# Mutating a nanobody against a Flavobacterium SMI1/KNR4 family protein

Acidic side chains, an asparagine-rich loop and a hydrophobic helical patch lie close together at this site on an SMI1/KNR4 family protein from Flavobacterium. A binder has to cover the nonpolar surface while replacing the water it strips from polar groups. Nothing here was made or assayed: all structures and outcomes were computed.

Target sequence (possibly a single domain): MINIEDSERRLPDNSIVQFEKKWNILLPNNYKVFLNKFNGGIIYDYHPFLNSFNSLVYNENNSLLDDTYEIYCFINKDIEKEFLPIGATHNNNPITLCLKAGKNYGKVIVFYFDRDQEPEIIADSLEALLGVKSMDEI

Starting nanobody (VHH): QVQLQESGGGLVQAGGSLRLSCAASGSTSGISRMGWYRQAPGKQRELVAVIANQITYIADSVKGRFTISRDNAKNTVYLQMDSLRPEDTAVYYCNARVYGEPYEEYWGQGTQVTVSS

Computed backbone of the complex, before any changes:
């Protein structure tokens, strides 16, 4: 499993439900388990893509998912709302969890804004991105 | 409570530059996002620029001419306005957002920018 540091405080009860209601979205169970264990965080060890995860509620060390989602998907509209920007690369390109129904549902996809490159699938699941077989392992 | 104080507005000739500053004070630790809006006479207030951590948005009408930046140590956001045009004439408002349900928004009093032809 990748080493995650500088996560925010544990989420208050109902924080995820409030996020879902605010954005009219349903988060996958694996991501909810992840958020309750690691609310955001930074990856200091080498990883080819992943630098950080966005947080809910608290923003002492991390960007808020609310702000990132609004900016990329609703203000800029550079990314469809079904691609949830859960983290960032070292160059601040968004790492998204695909919530779009179909063959890519649950995959982790990077959108590139620092160069002319098509979006890239970097993991088949959040578990694969983290280097675990199931969320029970985190 | 957050208080926002804008500065740097004024009268400038077309093609000129101004730098707006917005200093946040009070309970600033929860600010997640800051930005600039503007309102010209008879028009609706419109978003000009936003900064949240390292992510920025610049409105299409000013892209390439305006730049937003933030000094976290001073809790201050800047709007660098270059190649100013008469249509940039407006009251410019600083905005800060603090997480909550609903989130709390704070506004400055506004600073006038007037671009003469």
């Amino acid at each position: 499993m990748i080493n995650i540091e500088d996560s925010e405080r544990r989420l208050p009860d109902n924080s995820i439900v409030q996020f879902e209601k605010k954005w009219n979205i349903l988060l996958p169970n694996n991501y909810k388990v992840f958020l309750n264990k690691f609310n955001g965080g930074i990856i200091y060890d080498y990883h080819p893509f992943l630098n950080s995860f966005n947080s809910l509620v608290y923003n002492e060390n991390n960007s808020l998912l609310d702000d990132t989602y609004e900016i990329y998907c609703f203000i800029n509209k550079d990314i469809e709302k079904e691609f949830l920007p859960i983290g960032a690369t070292h160059n601040n390109n968004p790492i998204t969890l695909c919530l779009k129904a179909g063959k890519n549902y649950g995959k982790v996809i990077v959108f590139y804004f620092d160069r002319d490159q098509e979006p890239e699938i970097i993991a088949d699941s959040l578990e694969a991105l983290l280097g675990v077989k199931s969320m029970d392992e985190i | 409570q957050v208080q926002l104080q804008e500065s740097g507005g004024g009268l400038v000739q077309a093609g000129g530059s101004l730098r707006l500053s917005c200093a946040a004070s009070g309970s600033t630790s929860g600010i997640s996002r800051m930005g600039w809006y503007r309102q010209a006479p008879g028009k609706q207030r419109e978003l000009v620029a936003v900064i949240a951590n390292q992510i920025t948005y610049i409105a299409d009408s000013v892209k390439g001419r305006f730049t937003i930046s933030r000094d976290n140590a001073k809790n201050t956001v800047y709007l660098q306005m270059d190649s100013l045009r008469p249509e940039d004439t407006a009251v410019y408002y600083c905005n800060a957002r603090v997480y909550g349900e609903p989130y709390e928004e704070y506004w400055g009093q506004g600073t006038q920018v007037t671009v003469s032809s």

Numbering is sequential along each chain rather than by an antibody scheme. In the starting model, binder S32 hydrogen-bonded to target D67, and binder R33 and R97 formed salt bridges with target E70. Binder L47, V50, I55 and Y57 covered the patch around target I71, Y72 and I75. Each candidate was built from and compared with the best design so far, called the parent. All mutations were in the binder.

## Candidate 1: positions 33 and 55

The binder bearing R to G at position 33 and I to H at position 55 was predicted to engage the target far less tightly than the parent. No reliable complex emerged. Glycine could not keep the CDR1 salt bridge to target E70, and histidine brought polarity to where CDR2 had covered target T68, I71 and Y72. Either could have been responsible.

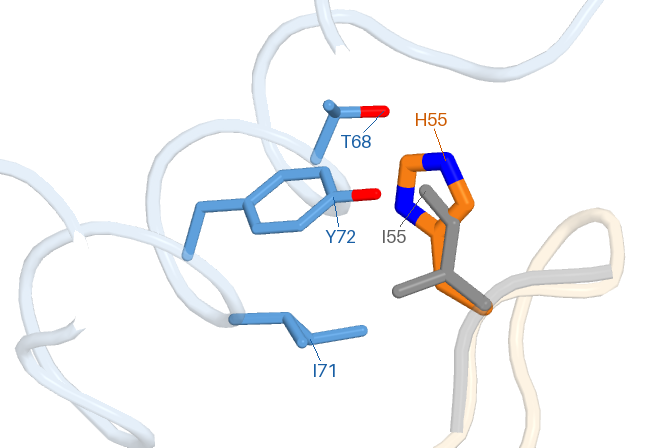
I to H at position 55, overlaid on the parent's pose near target T68, I71 and Y72, with the old side chain gray, the new one orange and target residues blue. The close-ups each come from a single predicted structure, whose polar contacts are dashed; the description keeps to bonds found in a majority of the models.

## Candidate 2: positions 53 and 104

With N to R at position 53 and E to Q at position 104, predicted binding improved. In CDR2, asparagine had hydrogen-bonded to target S63. Arginine instead bonded to the backbone of target N59, E60 and N62 and lay along that loop, while binder Q54 took over bonding to S63. A long hydrogen-bond donor plausibly suited the loop's carbonyls. Position 104 made no lasting contact, but removing its charge may also have helped near this acidic site. This candidate became the parent.

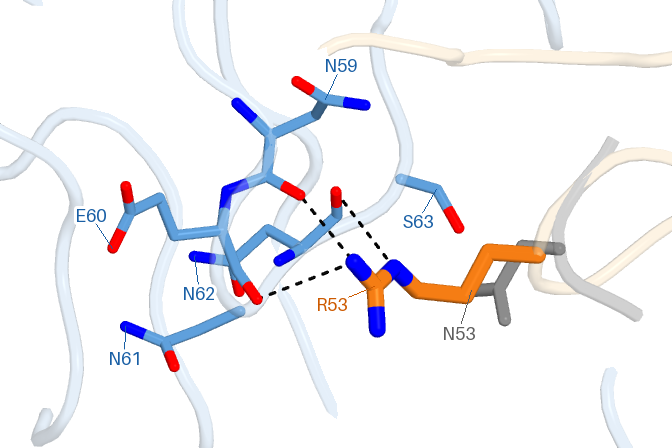
N to R at position 53, with target loop residues N59 through S63.

## Candidate 3: positions 53 and 54

Introducing R to N at position 53 and Q to Y at position 54 left predicted affinity about unchanged. Asparagine gave up the loop backbone bonds and bonded to target S63. Tyrosine exchanged glutamine's hydrogen bonds to target S52 and S63 for contact with target A88, keeping N92. Added nonpolar contact may have offset the polar losses. The parent was retained.

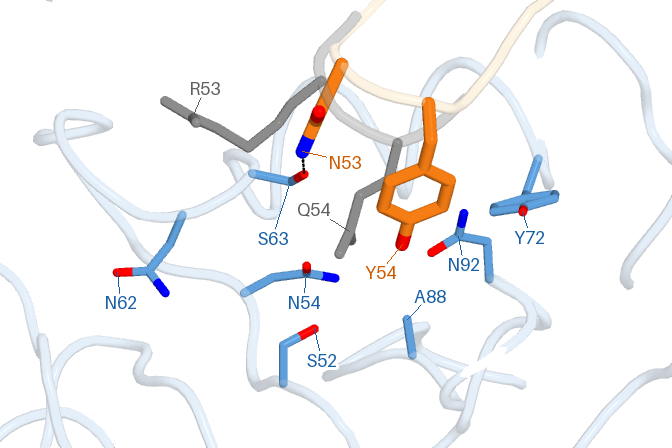
Q to Y at position 54 and R to N at position 53, with target S52, S63, A88 and N92.

## Candidate 4: positions 53 and 103

R to N at position 53 with Y to L at position 103: a much worse binder, as modelled. The loop backbone bonds disappeared, as did the bond from binder Q54 to target S63. In CDR3, leucine lost tyrosine's glancing contact with target K22. Candidate 3 had tolerated the same asparagine, perhaps thanks to its tyrosine at 54, but the contacts did not fully explain so large a difference.

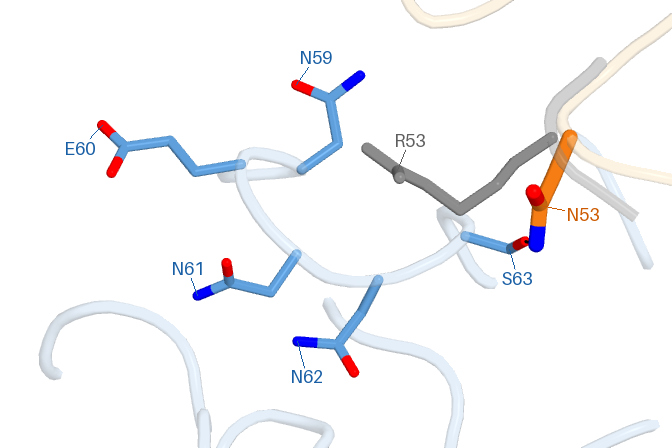
R to N at position 53, beside target N59 through S63.

## Candidate 5: positions 57 and 97

The variant with Y to R at position 57 and R to D at position 97 showed a large computed loss in affinity. Its placement on the target was uncertain. A cation replaced the CDR2 ring that had rested on target I75 and N76, and an anion replaced the CDR3 partner of target E70. Lost packing and charge repulsion were both plausible causes.

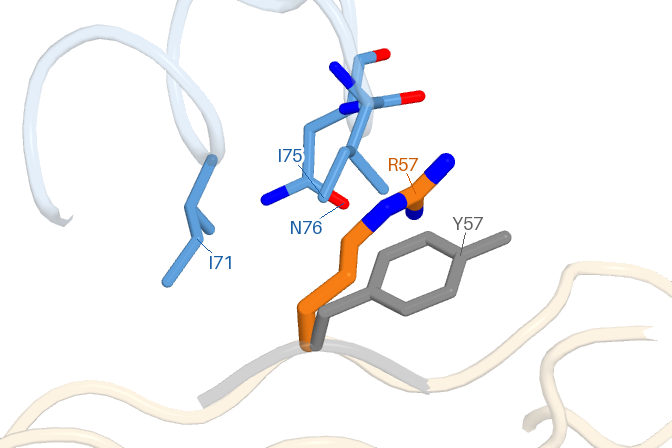
Y to R at position 57, superimposed on the parent's pose near target I71, I75 and N76.

## Candidate 6: positions 53 and 56

The binder carrying R to Y at position 53 and T to I at position 56 was expected to bind far less tightly than the parent. Tyrosine lay against target N62 and S63 without reproducing the backbone bonds, and binder Q54 lost its bond to S63. Position 56, in CDR2, stayed peripheral, grazing target N76. The missing hydrogen bonds seemed the likelier cause.

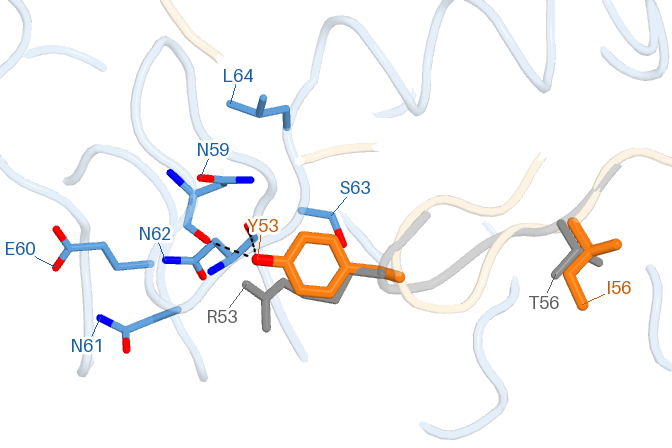
R to Y at position 53 and T to I at position 56, with target N59 through L64.

## Candidate 7: positions 53 and 54

With R to G at position 53 and Q to I at position 54, modelled binding was impaired. Glycine only brushed target S63. Isoleucine kept contact with target N92 but could not hydrogen-bond to target S52 or S63, and it lacked the A88 contact that tyrosine had made. Little apparently compensated for the lost polar bonds.

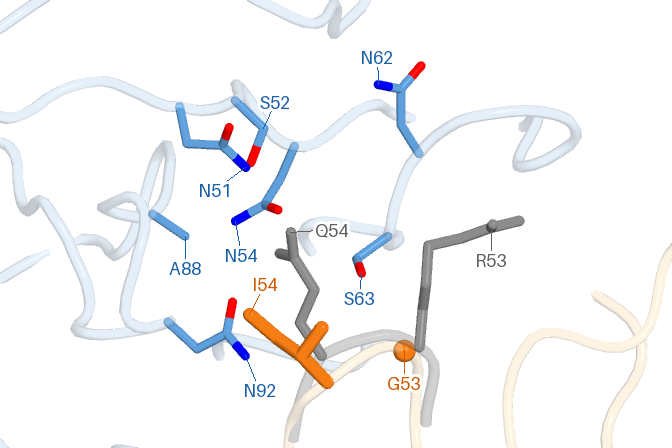
Q to I at position 54 and R to G at position 53, with target S52, N62, S63 and N92.

## Candidate 8: positions 55 and 99

Introducing I to H at position 55 and Y to W at position 99 sharply decreased predicted affinity. No dependable binding geometry was found. Histidine again replaced the aliphatic cover over target I71 and Y72, while tryptophan enlarged a CDR3 ring that had sat against target V57, L64 and D66. Suspicion of histidine grew, though it was never tried alone.

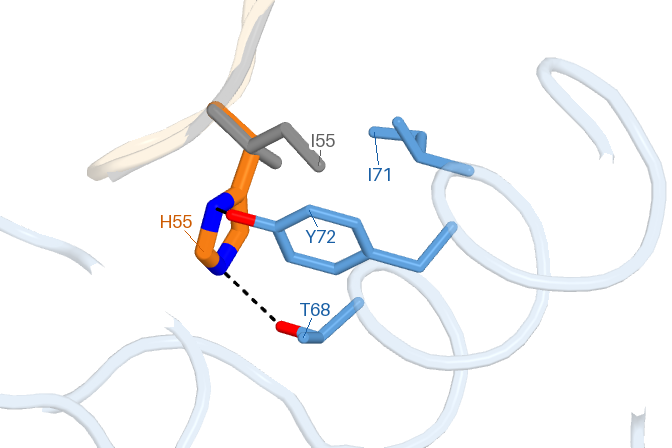
I to H at position 55, with target T68, I71 and Y72.

## Candidate 9: positions 33 and 56

R to N at position 33 with T to E at position 56: a far worse binder by prediction. Asparagine hydrogen-bonded to target D67, but the salt bridge to target E70 was gone. Glutamate, like threonine, only skimmed target I71 and N76. Removing a positive charge and adding a negative one probably suited this acidic helix poorly.

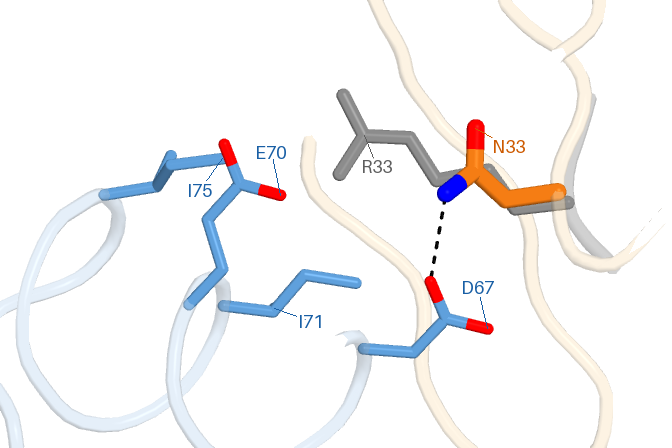
R to N at position 33, with target D67, E70, I71 and I75.

## Candidate 10: positions 102 and 103

The variant with P to E at position 102 and Y to L at position 103 gave a computed gain in affinity. Neither new side chain held a target contact, but their neighbors changed: binder Y99 gained a hydrogen bond to target K22 while leaving target V57, and binder E101 met target P12. Replacing proline may have let CDR3 settle differently. The leucine shared with candidate 4 was evidently tolerable here. Both mutations were carried forward.

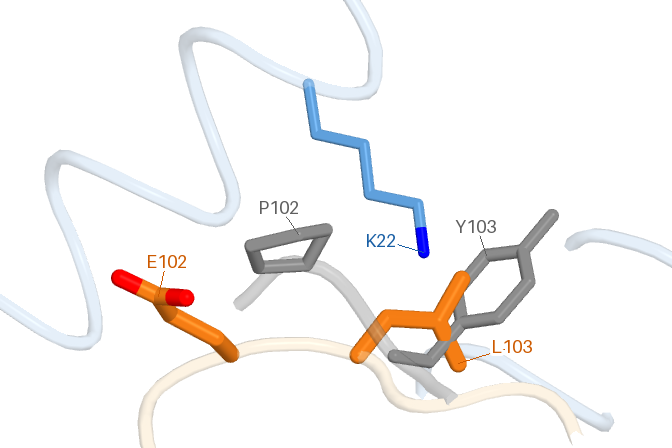
Y to L at position 103 and P to E at position 102, with target K22.

## Candidate 11: positions 33 and 98

The binder bearing R to L at position 33 and V to T at position 98 was predicted to engage the target less tightly than the parent. Leucine still touched target D67 but could not pair with target E70. Position 98, in CDR3, had no persistent contact either way. A new bond from binder Y99 to target D67 apparently did not repay the lost salt bridge.

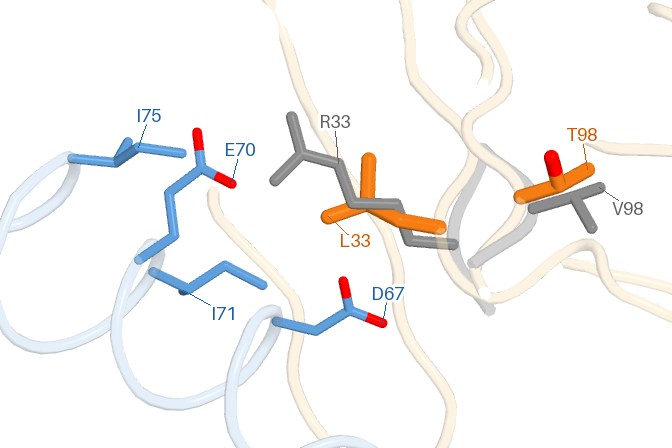
R to L at position 33 and V to T at position 98, with target D67, E70, I71 and I75.

## Candidate 12: positions 32 and 55

With S to R at position 32 and I to F at position 55, predicted binding was severely impaired. The complex could not be modelled convincingly. In CDR1, serine had fitted against target L64 while bonding to D67, so arginine may have been too large despite its complementary charge. Phenylalanine, though nonpolar, may likewise have crowded target I71 and Y72.

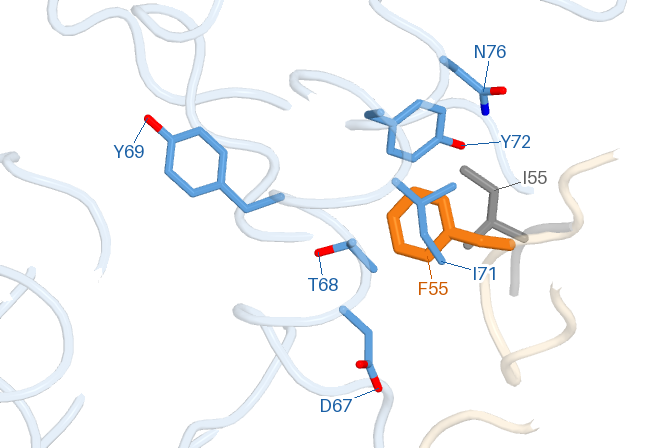
I to F at position 55, laid over the parent's pose near target T68, I71 and Y72.

## Candidate 13: positions 29 and 52

Introducing S to R at position 29 and A to T at position 52 increased predicted affinity. Arginine brought this previously uninvolved CDR1 position just within reach of target E60, perhaps adding electrostatic attraction. Threonine in CDR2, like alanine, touched target D67 and I71 lightly. Binder I55 regained contact with target T68, while binder R53 lost contact with target S63. These small shifts did not clearly explain the gain. This candidate became the parent.

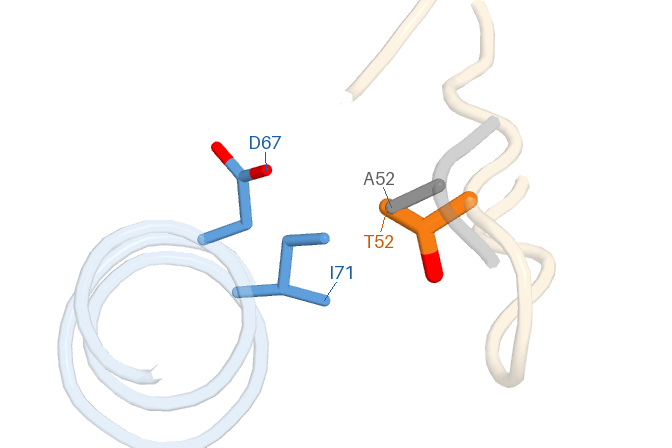
A to T at position 52, with target D67 and I71.

## Candidate 14: positions 32 and 53

S to Y at position 32 with R to L at position 53: a much worse binder in the prediction. No trustworthy arrangement resulted. Tyrosine put a bulky ring in serine's place beside target L64 and D67, and leucine's side chain could not bond to the target loop. Their effects could not be separated.

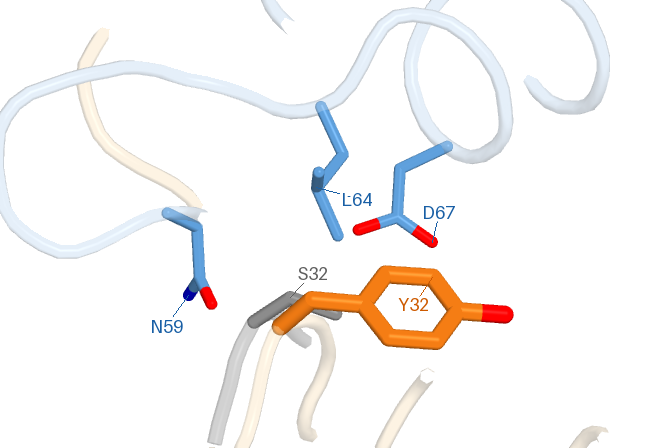
S to Y at position 32, overlaid on the parent's pose near target N59, L64 and D67.

## Candidate 15: positions 29 and 52

The variant with R to Y at position 29 and T to W at position 52 showed a large predicted loss in affinity. Its binding mode was unresolved. Tyrosine removed the charge near target E60, and tryptophan probably needed more room beside target D67 and I71 than alanine or threonine had.

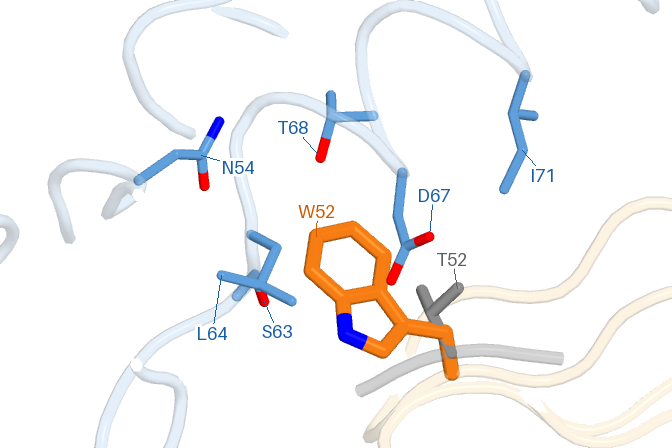
T to W at position 52, with target L64, D67, T68 and I71.

## Candidate 16: positions 32 and 100

The binder carrying S to T at position 32 and G to P at position 100 was modelled as binding far less tightly than the parent. Threonine preserved serine's contacts with target L64 and D67 and added target N59. In CDR3, however, the main-chain hydrogen bond between glycine and target V57 vanished, as did binder E101's contact with target P12. Proline, rigid and lacking an amide hydrogen, was the likelier cause.

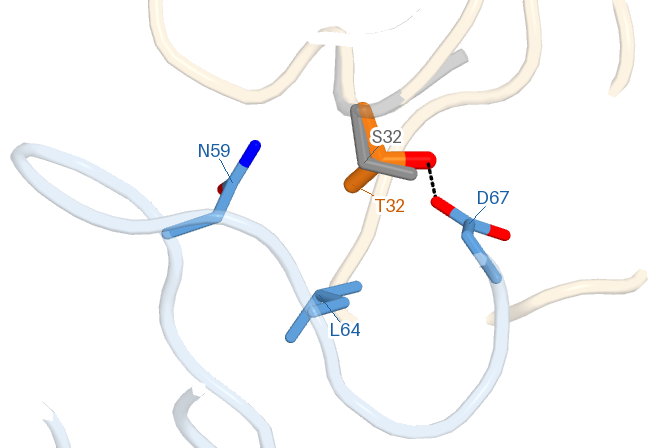
S to T at position 32, with target N59, L64 and D67.

## Candidate 17: positions 32 and 55

With S to A at position 32 and I to T at position 55, computed binding was greatly impaired. Alanine lost the hydrogen bond to target D67. Threonine kept target I71 and Y72 but lost T68, and binder L47 and Y57 lost target I75 and N76, respectively. New polar contacts, including a salt bridge from binder R33 to target D67, seemingly could not make up for the missing hydroxyl and thinner packing.

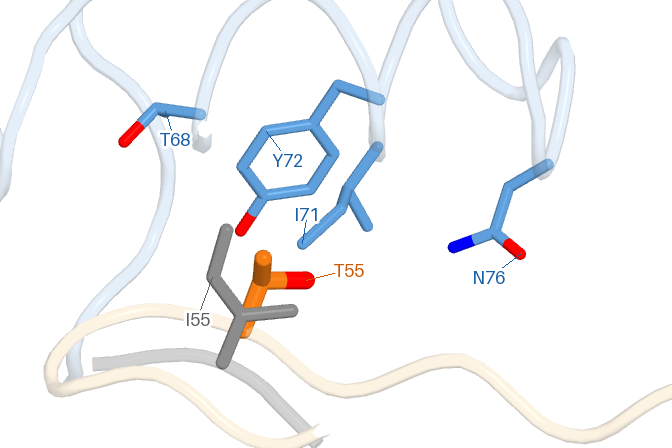
I to T at position 55, with target T68, I71, Y72 and N76.

## The final design

Candidate 13 was the best overall, with a confidently modelled interface and far better predicted binding than the start. It carried R29, T52, R53, E102, L103 and Q104.

Final sequence: QVQLQESGGGLVQAGGSLRLSCAASGSTRGISRMGWYRQAPGKQRELVAVITRQITYIADSVKGRFTISRDNAKNTVYLQMDSLRPEDTAVYYCNARVYGEELQEYWGQGTQVTVSS

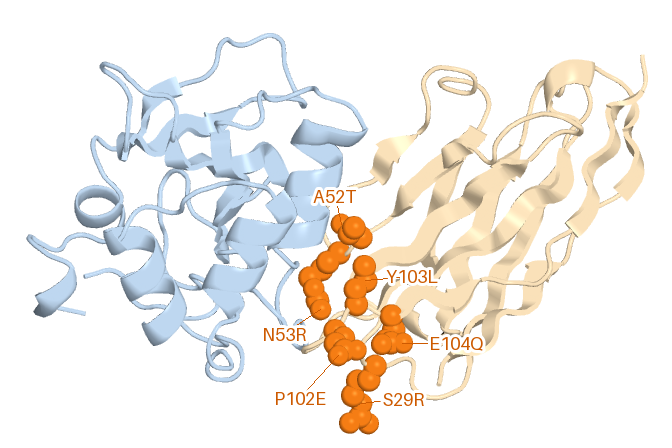
The final complex, with the target pale blue, the binder pale orange and side chains that differ from the start as orange spheres.

## What the predictions favor

Mutations came in pairs, so these preferences are inferences. At the acidic helix, the predictions favor binder R33 and R97 against target E70, and a small hydroxyl side chain at binder position 32 for target D67. Over the hydrophobic patch, they favor binder I55, flanked by L47, V50 and Y57; every candidate that replaced I55 fared much worse.

The target's N59 to N62 loop appears best served by binder R53, with Q54 bonding to target S52 and S63, although asparagine and tyrosine at those positions did about as well together. In CDR3, the favored design has Y99 against target K22, L64 and D66, and G100 bonded to the backbone of target V57.

The predictions argue against bulk at binder positions 32 and 52, loss of positive charge at 33 or 97, polar or aromatic replacements at 55, and proline at 100.